Target, a bacterial DinB family protein: MFASSGLLDIHQRSHLSLQKLVDHCAGFSQEELSREIDGFGYPSIRHQLHHVIGAEHYWLGVLQGEMLVDEDPADMADIDALRAYRKRVVAKTVEYLQTADETELNTRRKVTAWGPREIELVPAHVILRTQTHIFQHQGQVAAMCRLLGRPISPGLDFPLT

Starting minibinder: GFEELSAPQLEELLLKLMTPEQKKEFRQKLFHVKDAKEHGINEIPEEFVEYVKAVLKEVGAGSAENAEMAKVFIEKLR

Predicted structure:
Amino acid sequence: MFASSGLLDIHQRSHLSLQKLVDHCAGFSQEELSREIDGFGYPSIRHQLHHVIGAEHYWLGVLQGEMLVDEDPADMADIDALRAYRKRVVAKTVEYLQTADETELNTRRKVTAWGPREIELVPAHVILRTQTHIFQHQGQVAAMCRLLGRPISPGLDFPLT
Amino acid sequence: GFEELSAPQLEELLLKLMTPEQKKEFRQKLFHVKDAKEHGINEIPEEFVEYVKAVLKEVGAGSAENAEMAKVFIEKLR
């Protein structure tokens, strides 16, 4: 059983970490943000940041029964567009969690996801997955930053303070 | 050849053949495949394979070369 206030705290702290990464990435040129690095399924910093924000946006749509269309990666070409996108998605998730029925958040139910597939899941687990997913991709982006010669300072972990 | 290109490189080539509306739909469907794979669901839905074939026909790009590009792309997604 997950309280909505607990999910809000996790969401806020996870996005404080992602905000640090996005702010660090502002130091790259447009060419560097879009530069493709072999070995990554999302092969540039821009693709990675768009993906992690877009996945939260998508899954929120799944929970609300809305087909939220992911924004075109080309429209997220610069860091200011990515900052704005992150803020819009954060606001939507906060609103969802502030208005969600906690019983429904913790009740296994059918949703349509990954195309027309019907799956059973717990909404609280979806919210948690979108946040742990941030840290999965932050590790990849941190490696990309180092490969491009501008490594991020420590501090992308889940903030304890 | 196409075999030397990564899945992201092939994706970019496929996108260049599409209209803006087709790109939006392709990216959404591809996101479903990739996100499911991150969750451990590695099967490529036959509907996605057929969708890629249909899009290439619609844009008048059903050449043998483009069909091979799409085939290699699907193989590399697996």

Every structure and binding outcome described here was computed, not measured.

## Round 1: I41P

Predicted affinity fell sharply with I41P, in a binder loop. Isoleucine had rested against the target's W114, whereas the mutant could not be placed reliably. Proline may have both shortened this hydrophobic contact and constrained the loop. The starting design remained the incumbent.

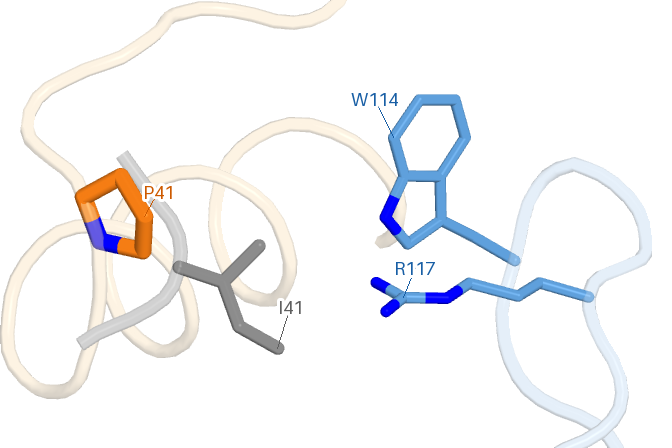
I41P near target W114 and R117, with the old side chain gray, the new one orange and target residues blue. Here and below, any dashes link polar atoms that lie close in one sampled model; the discussion ignores those that don't recur across predictions.

## Round 2: E12R and E38D

E12R in helix 1 and E38D in helix 2 together underperformed badly in silico and were dropped. E12 had faced the like-charged target E36. E38 had hydrogen-bonded to target H51, H133 and H137 and formed a salt bridge with R129. No dependable pose emerged; aspartate may be too short for that network, although neither mutation was isolated.

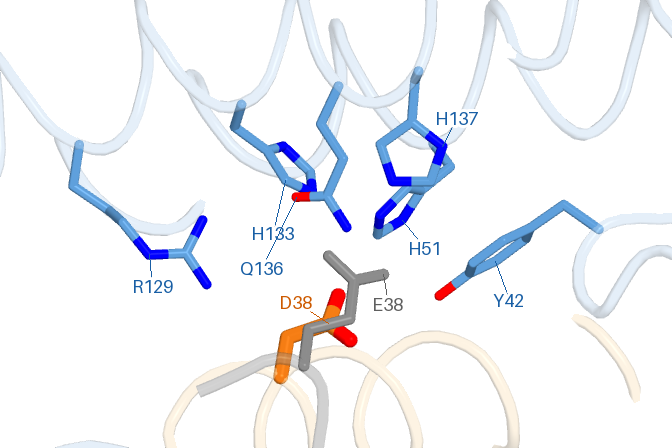
E38D among target H51, R129, H133 and H137.

## Round 3: K24F and E47T

With K24F in helix 2 and E47T in helix 3, predicted affinity fell, so the incumbent stayed. Phenylalanine lay against target V69 as lysine had, while threonine lost a glancing contact with target P116. Binder contacts appeared with target E36 and H47, leaving the decline without a clear explanation.

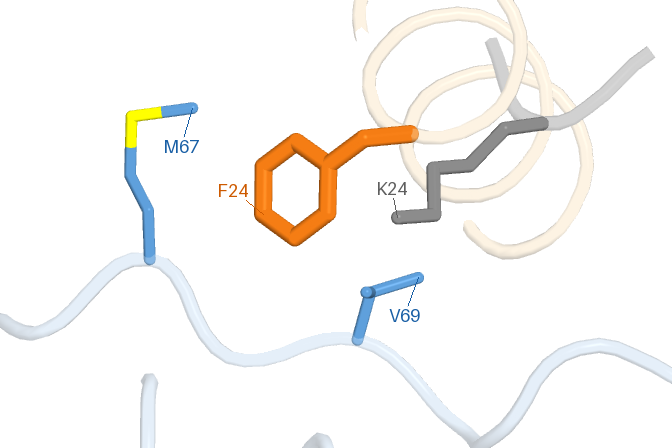
K24F beside target M67 and V69.

## Round 4: Q9H

The helix 1 mutation Q9H underperformed the incumbent in silico and was discarded. Glutamine had grazed target E36, and histidine found no lasting partner. Elsewhere, binder Q28 and H39 gained contacts with target M67 and R129, respectively. These changes do little to explain the result.

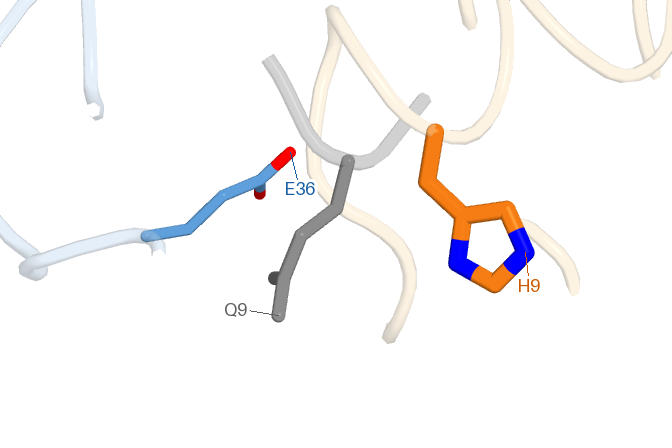
Q9H near target E36.

## Round 5: H39F

H39F, in helix 2, lowered predicted affinity and was not kept. Both rings leaned on target W114, and other binder residues added contacts with target G54, M67 and D72. Histidine's polarity may suit this spot, but the contacts show no evident cause.

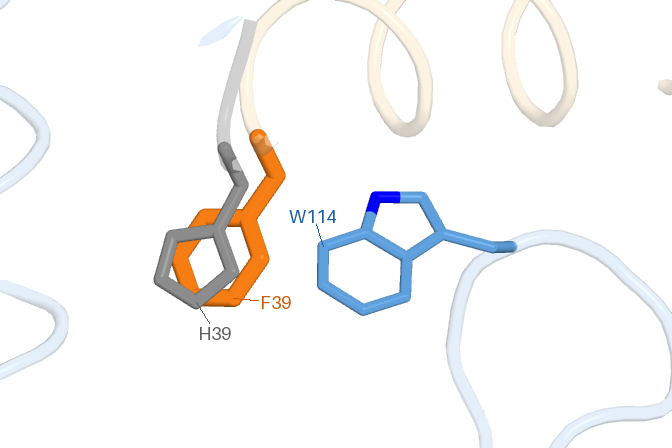
H39F beside target W114.

## Round 6: A36N and E38Q

Predicted affinity dropped steeply when helix 2 received A36N and E38Q, and both were rejected. Binder A36 had sat against target W114, and E38 among the target's histidines and R129. The mutant's placement was uncertain. Glutamine keeps glutamate's length but lacks its charge, while asparagine might crowd the tryptophan; either could have been responsible.

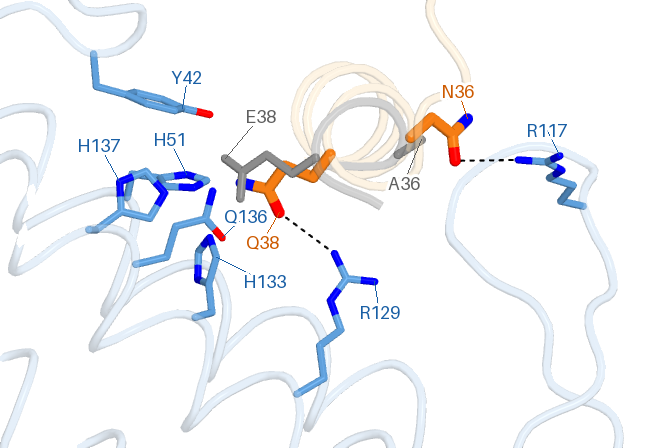
A36N and E38Q with target H51, R117, R129, H133 and H137.

## Round 7: P8K

P8K, in helix 1, fell far short of the incumbent in silico and was set aside. Proline had nestled against P43 in a target loop, and lysine yielded no trustworthy complex. A compact, rigid ring probably fits there better than a long, charged chain.

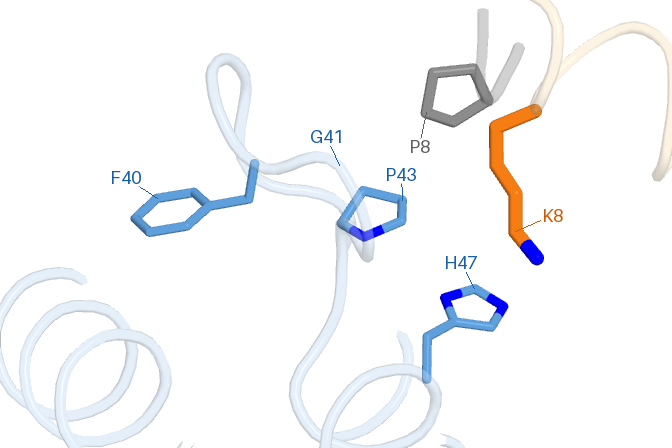
P8K near target F40, G41, P43 and H47.

## Round 8: E12K and E38D

Combining E12K in helix 1 with E38D in helix 2 brought a large fall in predicted affinity, leaving the incumbent in place. No binding mode was well defined. Lysine would remove the repulsion from target E36, but aspartate would pull the carboxylate back from the target's histidines and R129. This pairing alone could not separate the effects.

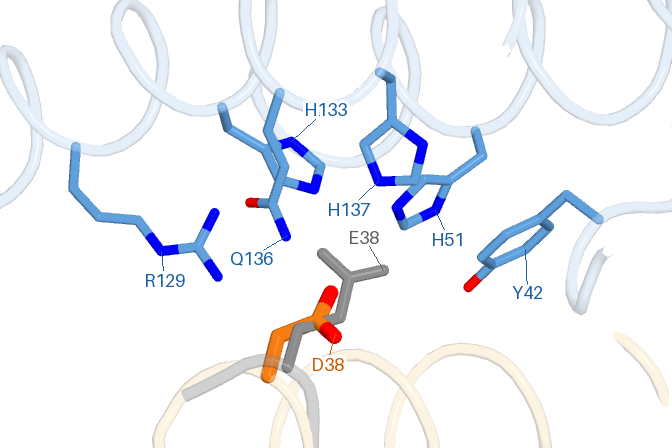
E38D facing target H51, R129, H133 and H137.

## Round 9: D35L

In helix 2, D35L underperformed severely in silico and was dropped. Aspartate had hydrogen-bonded to target W59 and W114 and paired with R129. Leucine, similar in shape but nonpolar, can do neither, which probably explains why no reliable pose remained.

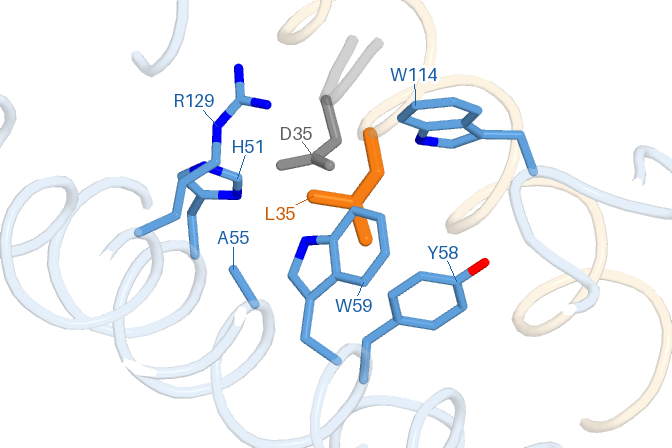
D35L among target W59, W114 and R129.

## Round 10: Q9M and F31W

Q9M in helix 1 and F31W in helix 2 sent predicted affinity far down, and neither was retained. Q9 had only brushed target E36, whereas F31 had lain across target H51, A55 and Y58. The mutant's position was unresolved. Tryptophan may be too bulky there, though methionine's share is unknown.

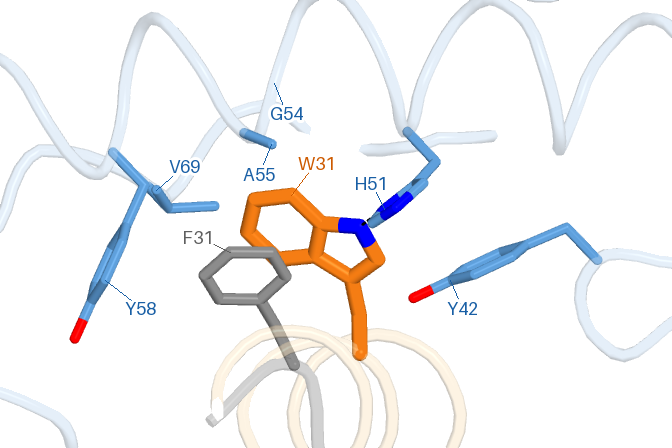
F31W beside target H51, A55 and Y58.

## Round 11: E38M

Predicted affinity fell heavily with E38M alone, so helix 2 kept its glutamate. Methionine has comparable reach but cannot reproduce the hydrogen bonds to target H51, H133 and H137 or the salt bridge to R129, and no credible complex formed. Together with the aspartate and glutamine variants, this suggested a need for both length and charge.

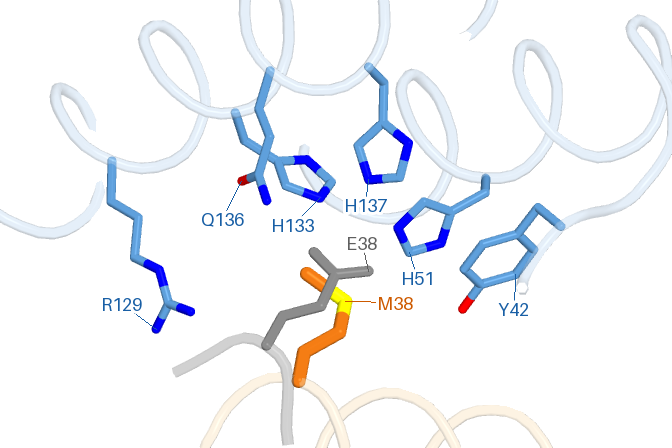
E38M with target H51, R129, H133 and H137.

## Round 12: R27T and A36K

The helix 2 pair R27T and A36K underperformed in silico and was discarded. Arginine's salt bridge to target D72 and contact with P73 gave way to threonine touching E71. Binder position 36 exchanged its contact with target W114 for a like-charge encounter with R117. The pose shifted, costing binder H32 its hydrogen bond to the target's G115 backbone. Either electrostatic change may have outweighed new contacts with target E36, R46 and H47.

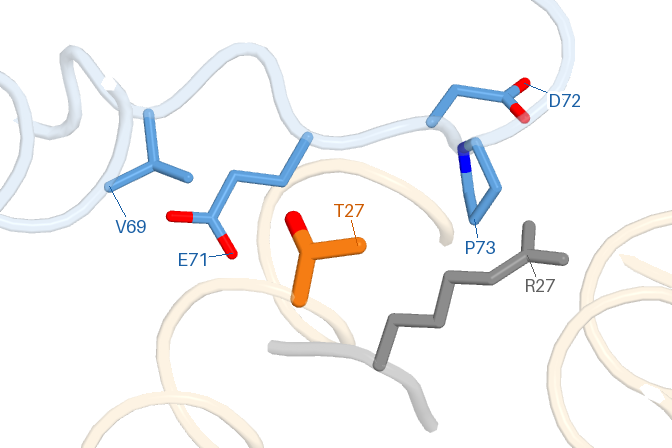
R27T near target E71, D72 and P73.

## Round 13: E12V and D35N

A steep fall in predicted affinity followed E12V in helix 1 and D35N in helix 2, and the incumbent held. The mutant had no dependable placement. Valine removes a charge that had opposed target E36; asparagine can still hydrogen-bond but cannot form a salt bridge with target R129. The latter seemed the likelier cause, though it was not isolated.

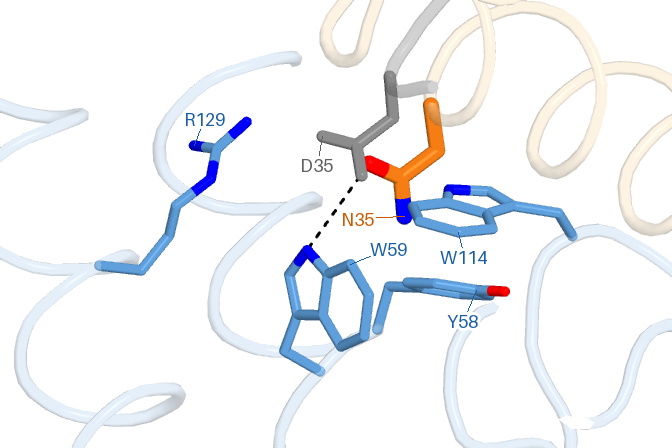
D35N near target W59, W114 and R129.

## Round 14: P8N and D35F

P8N in helix 1 with D35F in helix 2 underperformed by a wide margin in silico, and both were dropped. The binder could not be positioned with confidence. Asparagine replaced the ring that had met target P43, while phenylalanine put nonpolar bulk where aspartate had engaged target W59, W114 and R129. Both positions had already proved sensitive individually.

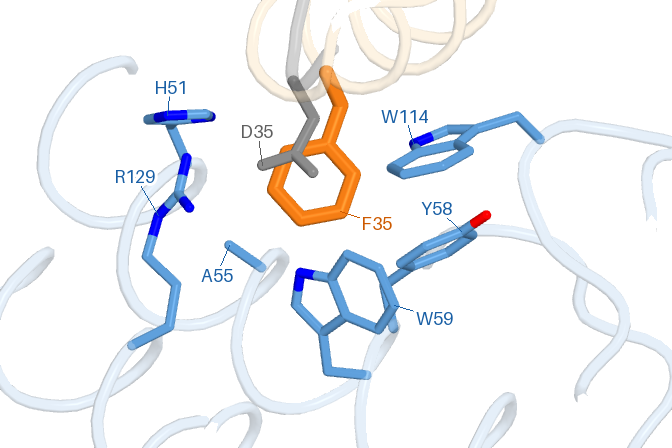
D35F among target Y58, W59, W114 and R129.

## Round 15: F31L

Predicted affinity fell with F31L in helix 2, which was not adopted. Leucine left target H51, A55 and Y58 for M67 and V69 in a loop, while the binder gained contacts with target E36 and H47. Hydrophobicity alone was apparently insufficient; phenylalanine's flat ring probably covers the target's helix better.

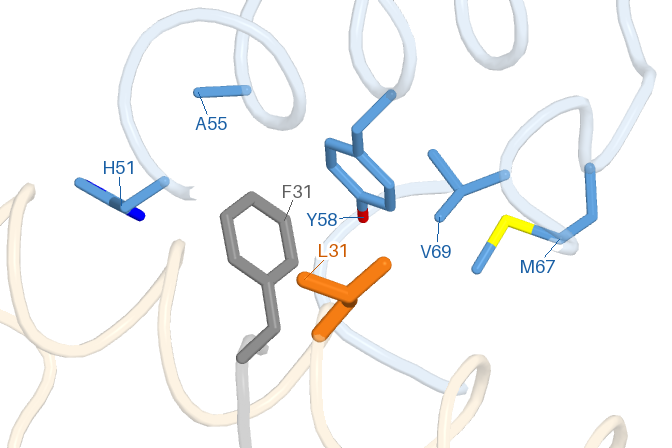
F31L with target H51, A55, Y58, M67 and V69.

## Round 16: E12K

Predicted affinity rose with E12K in helix 1, and this design became the incumbent. Lysine settled against target E36, where glutamate had presented a like charge, so relief of repulsion was the probable benefit. The result also pointed to E38D as the cause of the fall in round 8.

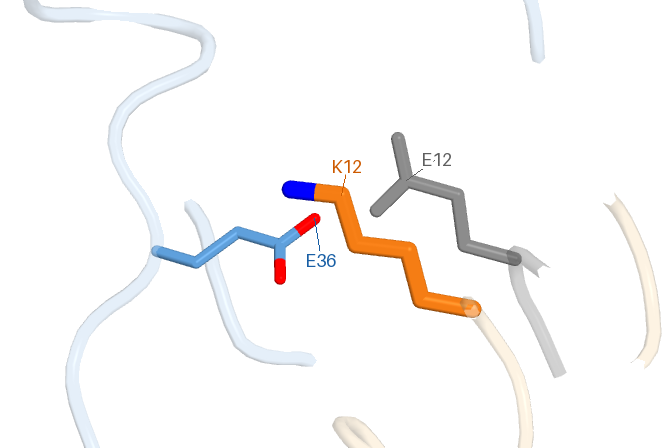
E12K beside target E36.

## Round 17: S6T and H32F

Added to the E12K incumbent, S6T in a loop and H32F in helix 2 outperformed it in silico, and both were carried forward. Threonine skimmed target D38, where serine had lacked a steady partner. Phenylalanine gave up histidine's hydrogen bond to the target's G115 backbone, kept contact with Y58, W114 and G115, and reached M67 and V69. Binder F31 also met target E71. Broader hydrophobic contact plausibly helped, but the mutations were not tested separately.

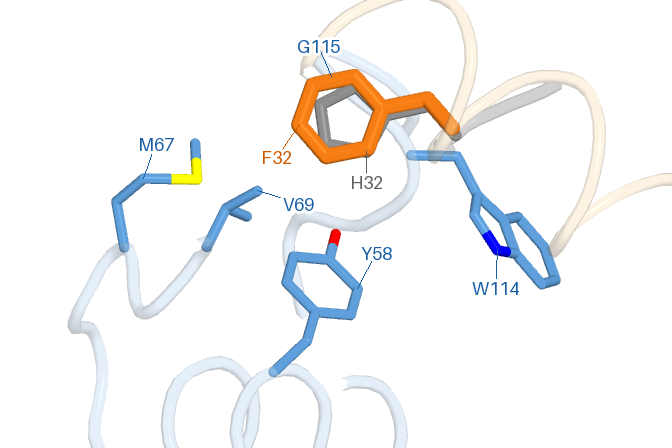
H32F among target Y58, M67, V69, W114 and G115.

## Round 18: I41T

The loop mutation I41T greatly underperformed the new incumbent in silico and was rejected. Isoleucine's contact with target W114 gave way to an unreliable pose. Threonine is also β-branched but smaller and polar, so this result, like the proline one, suggested a need for a sizeable hydrophobic side chain.

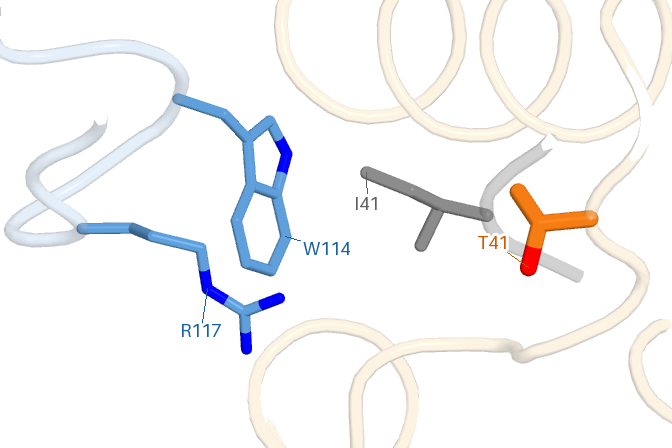
I41T near target W114 and R117.

## The resulting design

The best design came from round 17 and carried S6T, E12K and H32F. It far outperformed the starting design in silico, with a confidently predicted interface in which binder K12 formed a salt bridge with target E36.

Final sequence: GFEELTAPQLEKLLLKLMTPEQKKEFRQKLFFVKDAKEHGINEIPEEFVEYVKAVLKEVGAGSAENAEMAKVFIEKLR

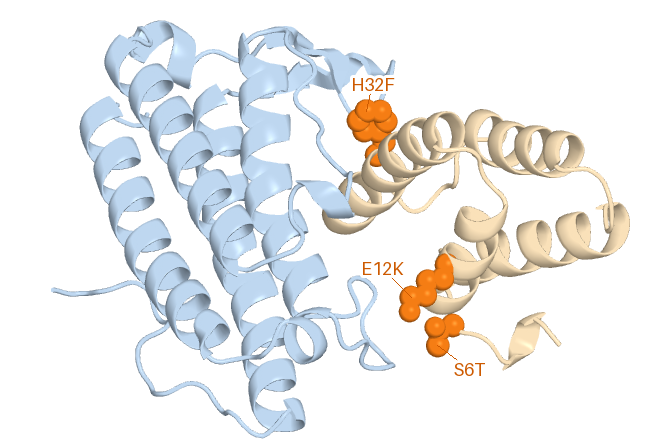
The final complex, with the target pale blue, the binder pale orange and side chains that differ from the start as orange spheres.

## What the target wants

The predictions favor a binder whose helix 2 carries acidic anchors: glutamate at 38 for target H51, H133, H137 and R129, and aspartate at 35 for target W59, W114 and R129. Around them, they favor phenylalanine at 31 against target H51, A55 and Y58, and isoleucine at 41 against target W114. Phenylalanine at 32, spanning target Y58, M67, V69 and W114, also appears suitable, though it arrived together with S6T. In helix 1, proline at 8 suits target P43 and lysine at 12 complements target E36.

The predictions argue against neutralizing either anchor, shortening E38, resizing F31, or replacing P8 or I41 with polar residues. More tentatively, they favor keeping binder Q9, R27 and H39, and keeping binder position 36 small and free of positive charge near target R117.